# Side-chain variants of a minibinder against an Acinetobacter BLUF domain-containing protein

Target sequence: MIGCIRLVYVSQFYRNDDTFKLDLMDILTTSINYNTQEDITGVLCYGNGYFIQCLEGKKSTVNDLYFNKILKDKRHVSCQLIYFEESKVRLFDQWAMKFAPLNANIRTFFLEHYNNEFNPFLLNTLTIGPFLKILSKQNEWEYYI

Starting binder sequence: MRERLERVLRENGNGFEDFQLFVTFFVEDEELLAALGRAARRGDMEAYLDLFEQLPEDIQRDSVEQFEQWLERQRRAQ

Folding the sequences together gives this model.
């Protein structure tokens, strides 16, 4: 029986107003391509200069992606693993992207728990689970693989 | 911008998927984004372009011009 893991990291990305959309597009399309090939599900949520990503899949695949690719990617910094769980049924049935400033559920979550805008570095052991459930909700306009 | 976007979408095999991802960086109207997404998923070019034209003209121009820049970047990387 193949074990499933769920891994969550947070990071920051450098913003350059002239090219940040092009760099972000490169990051997103690279992630889509790899995750489709490797049967990885989850979500990449971004905004305000932050990333948070949940990755679900085979342990060896997800660990390789995180430690050998994501941690070495120079397009973001301050990468921090904030959640890891083995032998879980998947929370996400596909891989999706969410832009936090335009997501009402995400805005409401951070306002209610932190009185703040989206900043995933604020998440802790009590809030990460509820937040992941909010991220698992589908939205018609958000991209899914 | 309608004709320019139509040309870009027809000439690039993943055009709808890539542009729909890209346009989320510019649009703050959730209902319009949802409608655009629905048109893109069913491959309805005319519906998509009709909705796109509801965006402010500066958003129309900026999104298409920057998407074209991204496509050129992809070509040079090969």
């Amino acid at each position: 029986m193949i074990g499933c893991i769920r891994l969550v990291y947070v990071s920051q990305f450098y913003r350059n107003d002239d090219t940040f959309k092009l760099d972000l597009m490169d990051i997103l399309t690279t992630s889509i391509n790899y995750n489709t090939q490797e049967d990885i599900t989850g979500v990449l949520c971004y905004g305000n200069g932050y990333f948070i990503q949940c990755l679900e899949g085979k342990k060896s695949t997800v660990n390789d992606l995180y430690f050998n690719k994501i941690l070495k990617d120079k397009r973001h910094v301050s990468c921090q693993l904030i959640y890891f769980e083995e032998s879980k049924v998947r929370l996400f049935d596909q891989w999706a992207m969410k832009f936090a400033p335009l997501n009402a559920n995400i805005r409401t979550f951070f306002l209610e728990h932190y009185n703040n805008e989206f900043n995933p570095f604020l998440l802790n052991t009590l809030t990460i689970g509820p937040f992941l459930k909010i991220l698992s909700k589908q939205n018609e306009w958000e991209y899914y693989i | 911008m309608r004709e320019r976007l139509e040309r870009v979408l027809r000439e690039n095999g993943n055009g709808f998927e890539d542009f729909q991802l890209f346009v989320t960086f510019f649009v703050e109207d959730e209902e319009l984004l949802a409608a655009l997404g629905r048109a893109a998923r069913r491959g309805d070019m005319e519906a998509y372009l009709d909705l796109f034209e509801q965006l402010p003209e500066d958003i129309q121009r900026d999104s298409v011009e920057q998407f074209e820049q991204w496509l050129e970047r992809q070509r040079r990387a090969q």

The target is a BLUF domain-containing protein from Acinetobacter, and the binder is a helical protein of 78 residues. The site includes a target helix running from Lys21 to Ile32, strand residues Met97 and Phe99, the stretch from Leu102 to Arg107, and an acidic, aromatic loop from Glu140 to Tyr144.

In the starting design, binder helices 2 and 5 lie against the target helix, while helix 3 meets the loop. Every structure here is computed, and every gain or loss in binding is a prediction, not a measurement. Each variant is made from and compared with the working design, the best one up to that point. Mutations are always in the binder.

## Along the target helix

With leucine in place of Arg73, computed binding goes down sharply. The arginine, on helix 5, rests against target Leu22 and forms salt bridges with target Asp23 and Asp26. The variant cannot be placed reliably on the target. Leucine keeps a hydrocarbon surface but has no charge to offer the aspartates, which probably accounts for the loss.

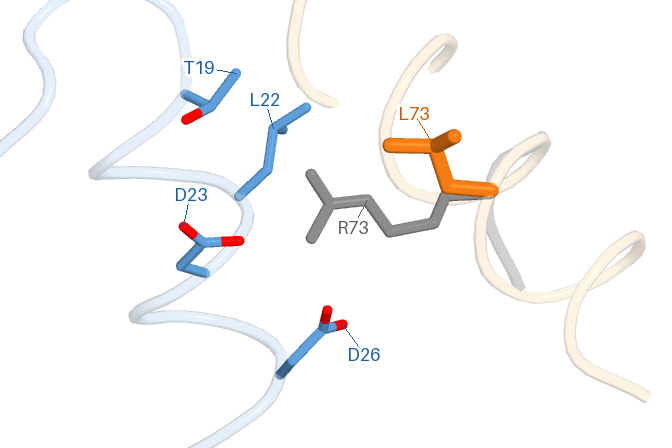
Leucine (orange) in place of binder Arg73 (gray), with the variant laid onto the earlier design's pose and target Thr19, Leu22, Asp23 and Asp26 in blue. Here and below, any dashes link polar atoms that lie close in one sampled model; the text goes by what most predictions agree on, which may be fewer bonds.

Glutamate in place of Phe25 gives a far poorer predicted binder. The phenylalanine projects from helix 2 onto target Lys21, Leu24, Met25, Leu28 and Tyr46, whereas the variant finds no dependable binding position. Burying a carboxylate in these largely nonpolar surroundings is likely to be costly, even with a lysine nearby.

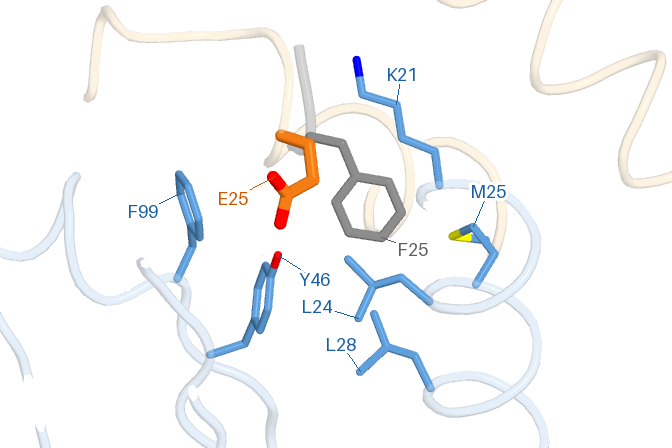
Glutamate in place of binder Phe25, among target Lys21, Leu24, Met25, Leu28, Tyr46 and Phe99.

With histidine in place of Gln74, the modelled interface deteriorates. This helix 5 glutamine only grazes target Asp26, and histidine holds no lasting contact. Elsewhere, binder Leu33 loses its packing against target Trp141. A flexible amide may suit this polar edge better than a ring, though so faint a contact explains little.

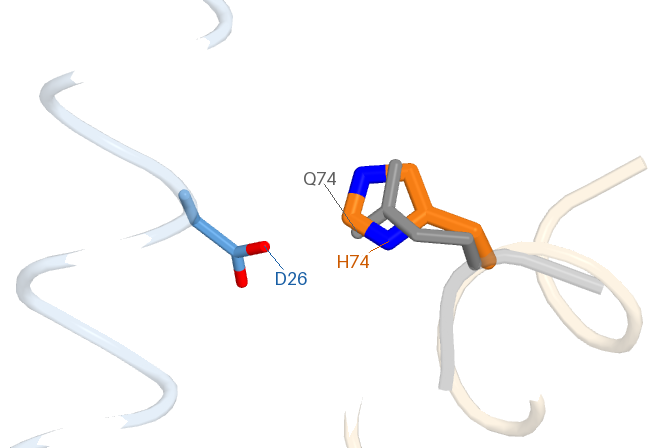
Histidine in place of binder Gln74, beside target Asp26.

Arginine in place of Phe22 sends computed binding down steeply. The original ring, on helix 2, lies against target Lys21 and Met25, and with arginine the arrangement of the complex becomes uncertain. The mutation plausibly removes a nonpolar cover from these side chains while bringing a positive charge near the lysine.

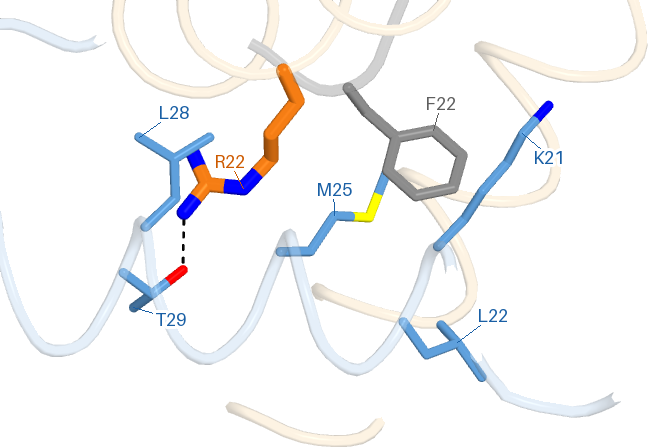
Arginine in place of binder Phe22, with target Lys21, Leu22, Met25, Leu28 and Thr29.

## Around target Trp141 and the central nonpolar patch

With alanine in place of Leu33, computed binding goes up. The leucine on helix 3 leans on target Trp141, while alanine only brushes that residue and target Leu102. Other positions gain: binder Glu30 now meets target Leu102 and forms a salt bridge with target Arg107, and binder Arg41 adds a hydrogen bond to the backbone of target Glu142. The smaller side chain may let the helix settle more favorably. This variant becomes the working design.

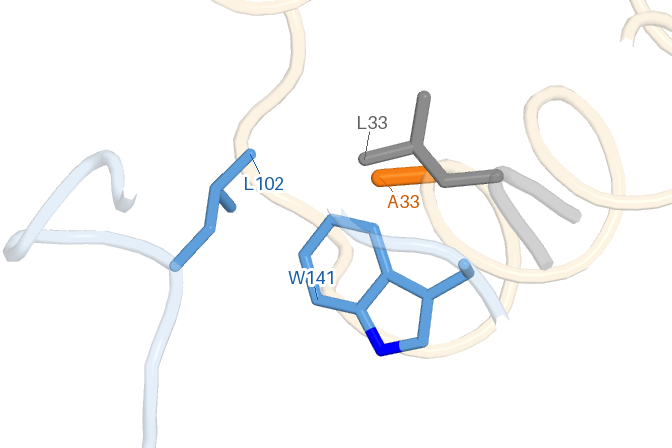
Alanine in place of binder Leu33, near target Leu102 and Trp141.

A variant with leucine in place of Phe16, tyrosine in place of Phe19 and methionine in place of Phe25 is a better predicted binder. All are on helix 2, but positions 16 and 19 have no persistent target contact before or after. The new methionine keeps the ring's contacts with target Lys21, Leu24 and Met25 and gives up those with Leu28 and Tyr46. Binder Ala33 also settles against target Leu102. A flexible nonpolar chain may fit well at position 25, but its effect cannot be separated from the others. All three mutations are carried forward.

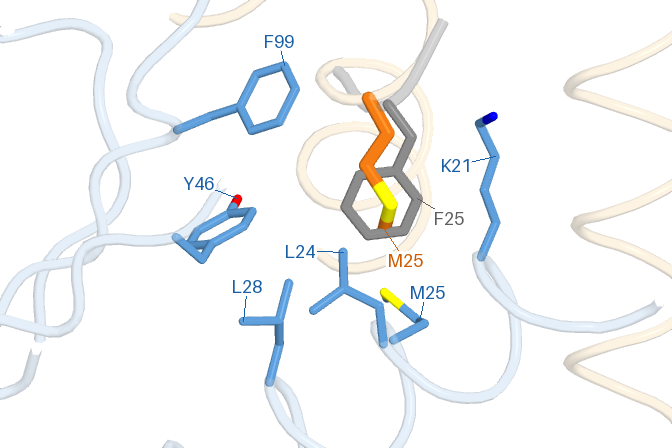
Methionine in place of binder Phe25, among target Lys21, Leu24, Met25, Leu28, Tyr46 and Phe99.

Combining histidine in place of Asp18, valine in place of Phe26 and lysine in place of Arg41 makes a poorer predicted binder. Position 18 trades a glancing contact with target Met25 for packing against target Thr29, and position 26 stays on target Lys21. Lysine, like arginine, lies against target Tyr144, but it bonds to that residue's backbone instead of the backbone of target Glu140 and Glu142.

Binder Glu17 and Leu21 gain contact with target Tyr143, while binder Leu21 parts from target Leu28 and binder Ala33 from target Leu102. The losses may outweigh the gains, and no single mutation can be blamed.

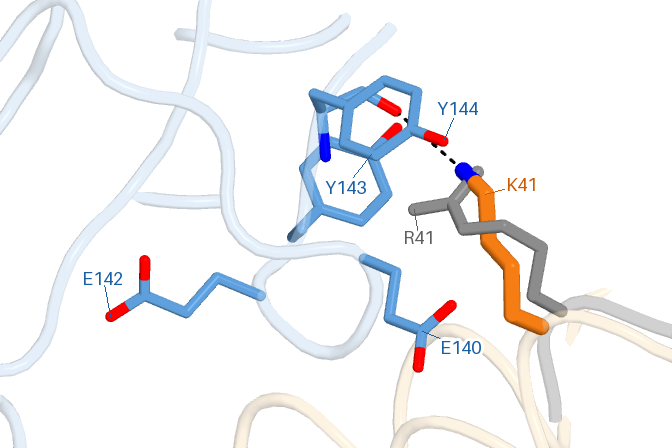
Lysine in place of binder Arg41, with target Glu140, Glu142, Tyr143 and Tyr144.

Computed binding goes down with tryptophan in place of Glu30. In the working design, this helix 3 glutamate touches target Leu102 and Trp141. Tryptophan retains only the leucine contact, and binder Ala33 comes away from that same leucine. The bulky ring may disturb the seating of the helix without adding useful packing.

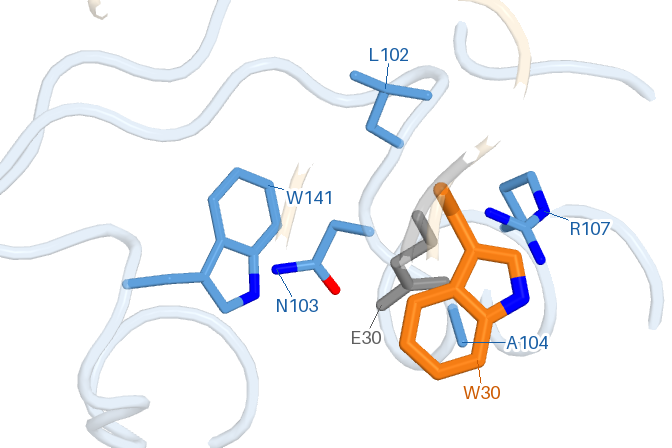
Tryptophan in place of binder Glu30, with target Leu102, Asn103, Ala104, Arg107 and Trp141.

Lysine in place of Arg38 leaves computed binding essentially unchanged. Either side chain reaches from helix 3 to lie against target Glu140, suggesting that both long, positive residues serve here. Binder Glu17 gains packing and a hydrogen bond with target Tyr143, with no evident net benefit. The working design keeps arginine.

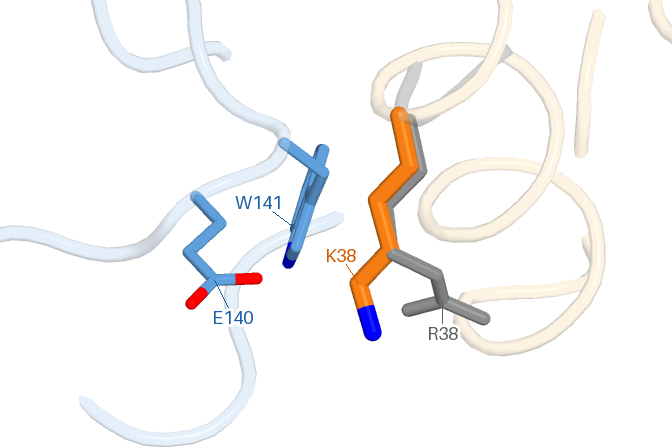
Lysine in place of binder Arg38, beside target Glu140 and Trp141.

With methionine in place of Gln66, the modelled interface deteriorates markedly. The glutamine, on helix 5, skims target Lys21 and Leu22, and methionine sits more firmly against the lysine. Losing a polar amide at the rim could matter, but the contacts do not explain so large a drop.

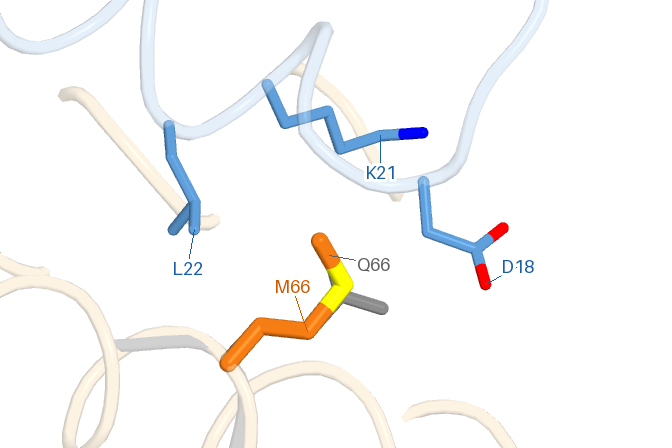
Methionine in place of binder Gln66, near target Asp18, Lys21 and Leu22.

Arginine in place of Leu21 yields a much poorer predicted binder. The leucine on helix 2 nestles among target Met25, Leu28 and Met97. Arginine keeps the first two and reaches target Ile32 and Tyr143, but leaves Met97. Binder Met25 gains target Phe99, while binder Glu30 and Ala33 both lose target Leu102. The longer reach probably cannot repay the cost of putting a charge in a hydrophobic patch.

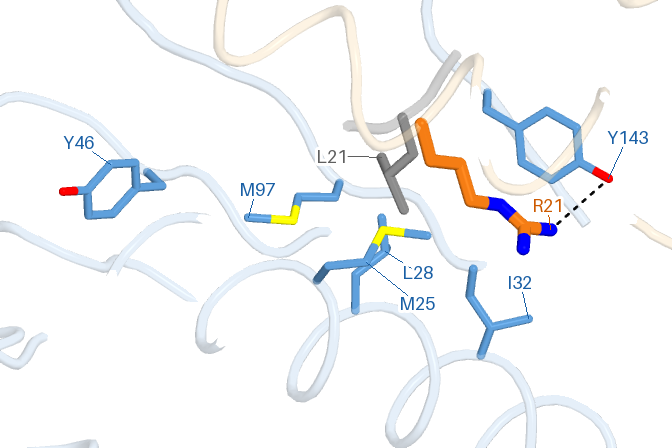
Arginine in place of binder Leu21, among target Met25, Leu28, Ile32, Tyr46, Met97 and Tyr143.

With glutamine in place of Glu17, the modelled interface improves. The glutamate on helix 2 has no stable target contact, and glutamine only just reaches target Tyr143. Nearby, binder Leu21 gains packing against target Phe99 and Tyr143, and binder Met25 also meets Phe99. Removing a negative charge near the acidic loop may allow this nonpolar cluster to close up. The mutation joins the working design.

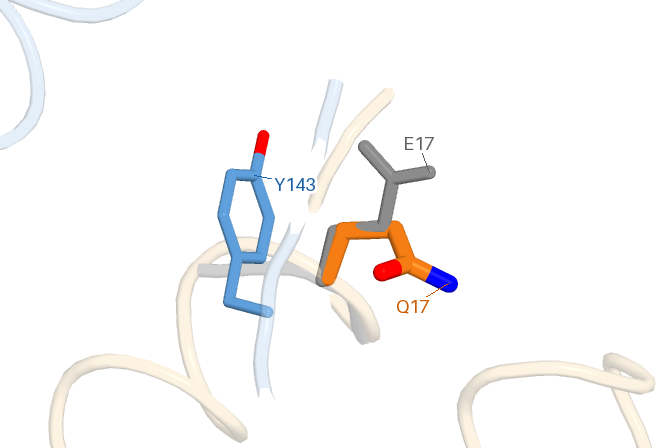
Glutamine in place of binder Glu17, beside target Tyr143.

## The charged edges and the Glu140 to Tyr144 loop

Lysine in place of Glu30 brings computed binding far down. The glutamate rests on target Leu102 and pairs with target Arg107, whereas lysine sets a positive charge close to that arginine. Binder Leu21 and Met25 also lose target Phe99. Exchanging attraction for repulsion is the likely cause.

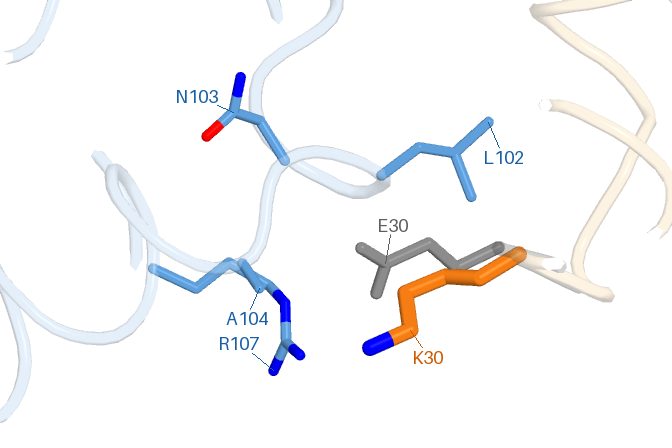
Lysine in place of binder Glu30, with target Leu102, Asn103, Ala104 and Arg107.

The variant with glutamate in place of Arg41 is a far poorer predicted binder. From helix 3, arginine donates a hydrogen bond to the backbone of target Glu142 and lies against target Tyr144. Glutamate makes only passing contact with target Glu140. Binder Leu21 and Met25 separate from target Phe99, as does binder Arg38 from target Trp141. A carboxylate cannot donate the same bond and is probably repelled by the acidic loop.

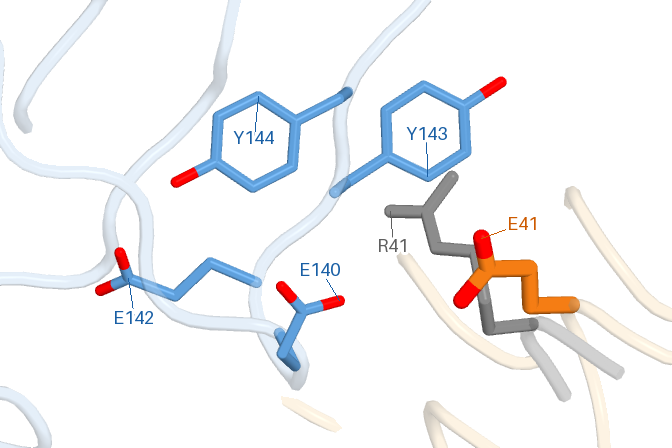
Glutamate in place of binder Arg41, with target Glu140, Glu142, Tyr143 and Tyr144.

With alanine in place of Gly37, computed binding goes down. The glycine on helix 3 scarcely meets target Trp141. The added methyl group presses on that residue, but binder Arg38 loses its own contact with it, and binder Leu21 loses target Met97. Even a small side chain seems to interfere with the approach of the helix to the loop.

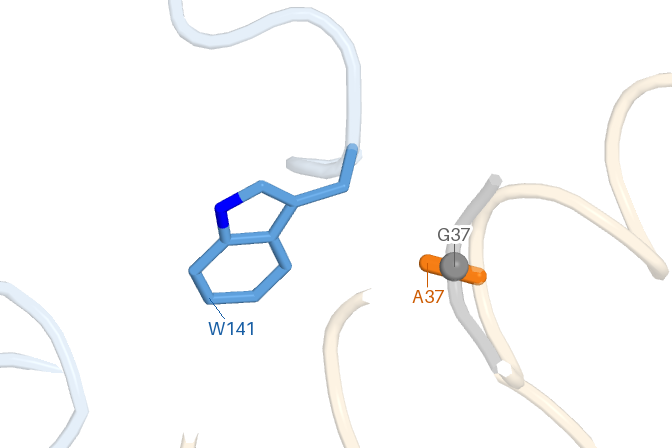
Alanine in place of binder Gly37, beside target Trp141.

The modelled interface deteriorates severely with isoleucine in place of Gly37. Where glycine leaves room beside target Trp141, the branched side chain contacts both Trp141 and Glu142, and binder Leu21 and Met25 come off target Phe99. The added bulk may act as a wedge, making local contacts at the expense of central ones.

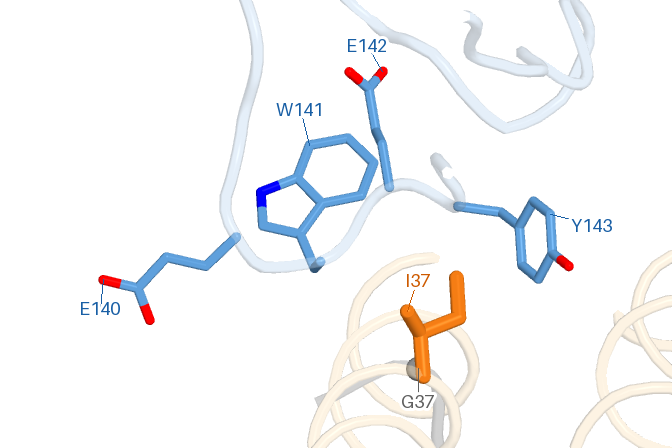
Isoleucine in place of binder Gly37, with target Glu140, Trp141, Glu142 and Tyr143.

Alanine in place of Arg73 produces a much poorer predicted binder. Alanine maintains no target contact, so the salt bridges to target Asp23 and Asp26 vanish along with the packing against Leu22. Binder Leu21, Thr24 and Met25 also lose target Phe99. Since leucine fares badly here too, the charge and reach of arginine appear to anchor this end of the binder.

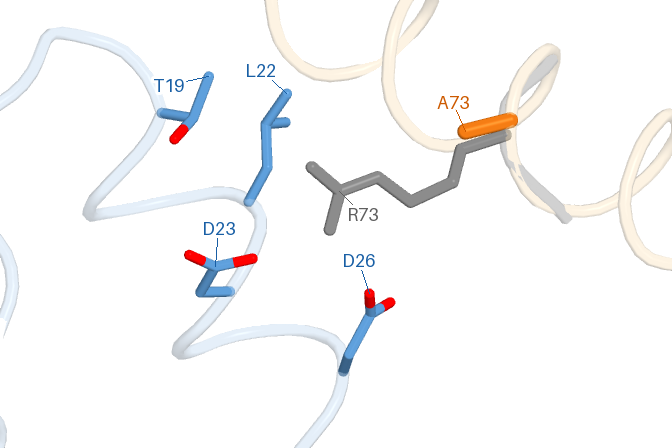
Alanine in place of binder Arg73, with target Thr19, Leu22, Asp23 and Asp26.

With phenylalanine in place of Met25, asparagine in place of Ala33 and alanine in place of Gly37, computed binding goes down a long way. The restored ring keeps target Lys21 and Leu24 but exchanges target Met25 and Phe99 for Leu28 and Tyr46. Light contacts on helix 3 become firmer, with binder Asn33 against target Leu102 and binder Ala37 against target Trp141. Meanwhile, binder Leu21 loses target Tyr143 and binder Arg38 loses target Trp141. Ala37 alone costs less, so one or both of the other mutations probably add to the loss.

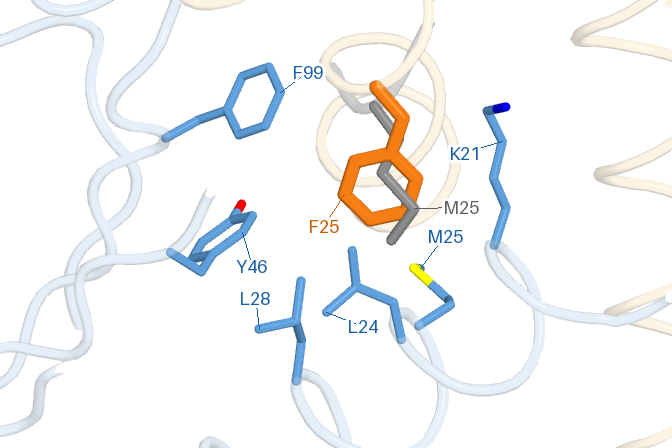
Phenylalanine in place of binder Met25, among target Lys21, Leu24, Met25, Leu28, Tyr46 and Phe99.

Phenylalanine in place of Gly37 makes the modelled interface deteriorate greatly. The ring replaces glycine's faint contact with packing against target Trp141 and Tyr143. However, binder Arg38 loses Trp141, and binder Leu21 and Met25 lose target Phe99. As with alanine and isoleucine, filling this space appears to spoil the fit elsewhere.

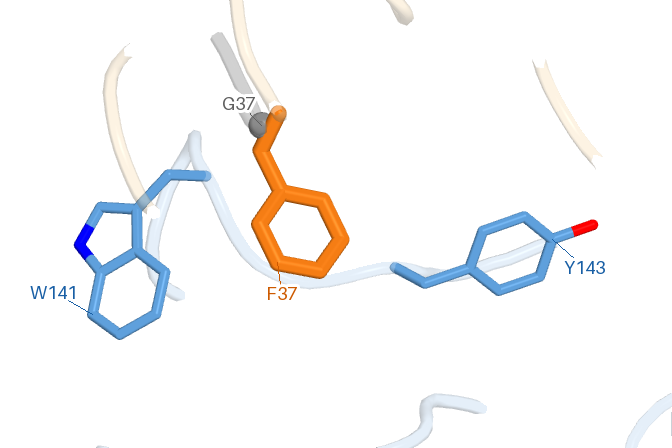
Phenylalanine in place of binder Gly37, beside target Trp141 and Tyr143.

## The interface as a whole

The best design of the series has this sequence: MRERLERVLRENGNGLQDYQLFVTMFVEDEELAAALGRAARRGDMEAYLDLFEQLPEDIQRDSVEQFEQWLERQRRAQ

It carries leucine in place of Phe16, glutamine in place of Glu17, tyrosine in place of Phe19, methionine in place of Phe25 and alanine in place of Leu33. It is a far better predicted binder than the starting design, and its interface is modelled with confidence.

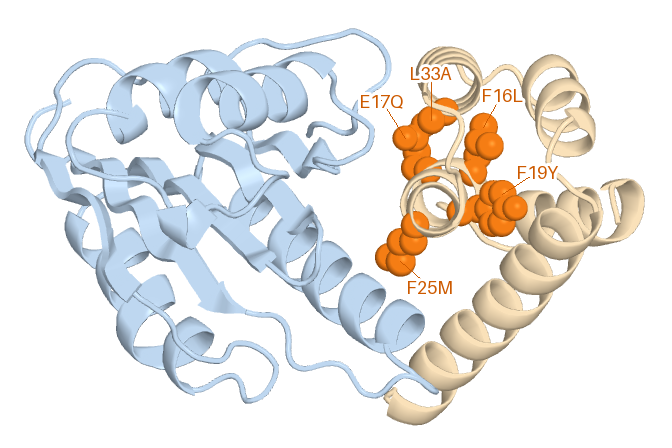
The whole final complex, with the target in pale blue, the binder in pale orange and the side chains that differ from the start as orange spheres.

The predictions favor a nonpolar center on binder helix 2. Leu21, Phe22 and Met25 of the binder together cover the target helix and reach target Met97, Phe99 and Tyr143, with binder Asp18, Thr24 and Phe26 alongside. Methionine at position 25 is supported only in combination with Leu16 and Tyr19. On helix 5, binder Trp70 covers target Leu22, Met25 and Thr29 and hydrogen-bonds to Asp26, although no variant tests it.

Around this center, the predictions favor charges that complement the target: binder Arg73 for target Asp23 and Asp26, binder Glu30 for target Arg107, and binder Arg41 for the acidic loop and its backbone. Arginine and lysine do about equally well at binder position 38. Neutral glutamine is preferred to the alternatives tried at binder positions 17, 66 and 74, and in the final complex Gln74 hydrogen-bonds to target Asp26.

Where helix 3 passes target Leu102 and Trp141, the predictions favor small residues, with alanine at binder position 33 and glycine at 37. They argue against charges in the nonpolar center, against removing or reversing the complementary charges at the edges, and against extra bulk at binder positions 30 and 37, even when the larger side chain makes new contacts of its own.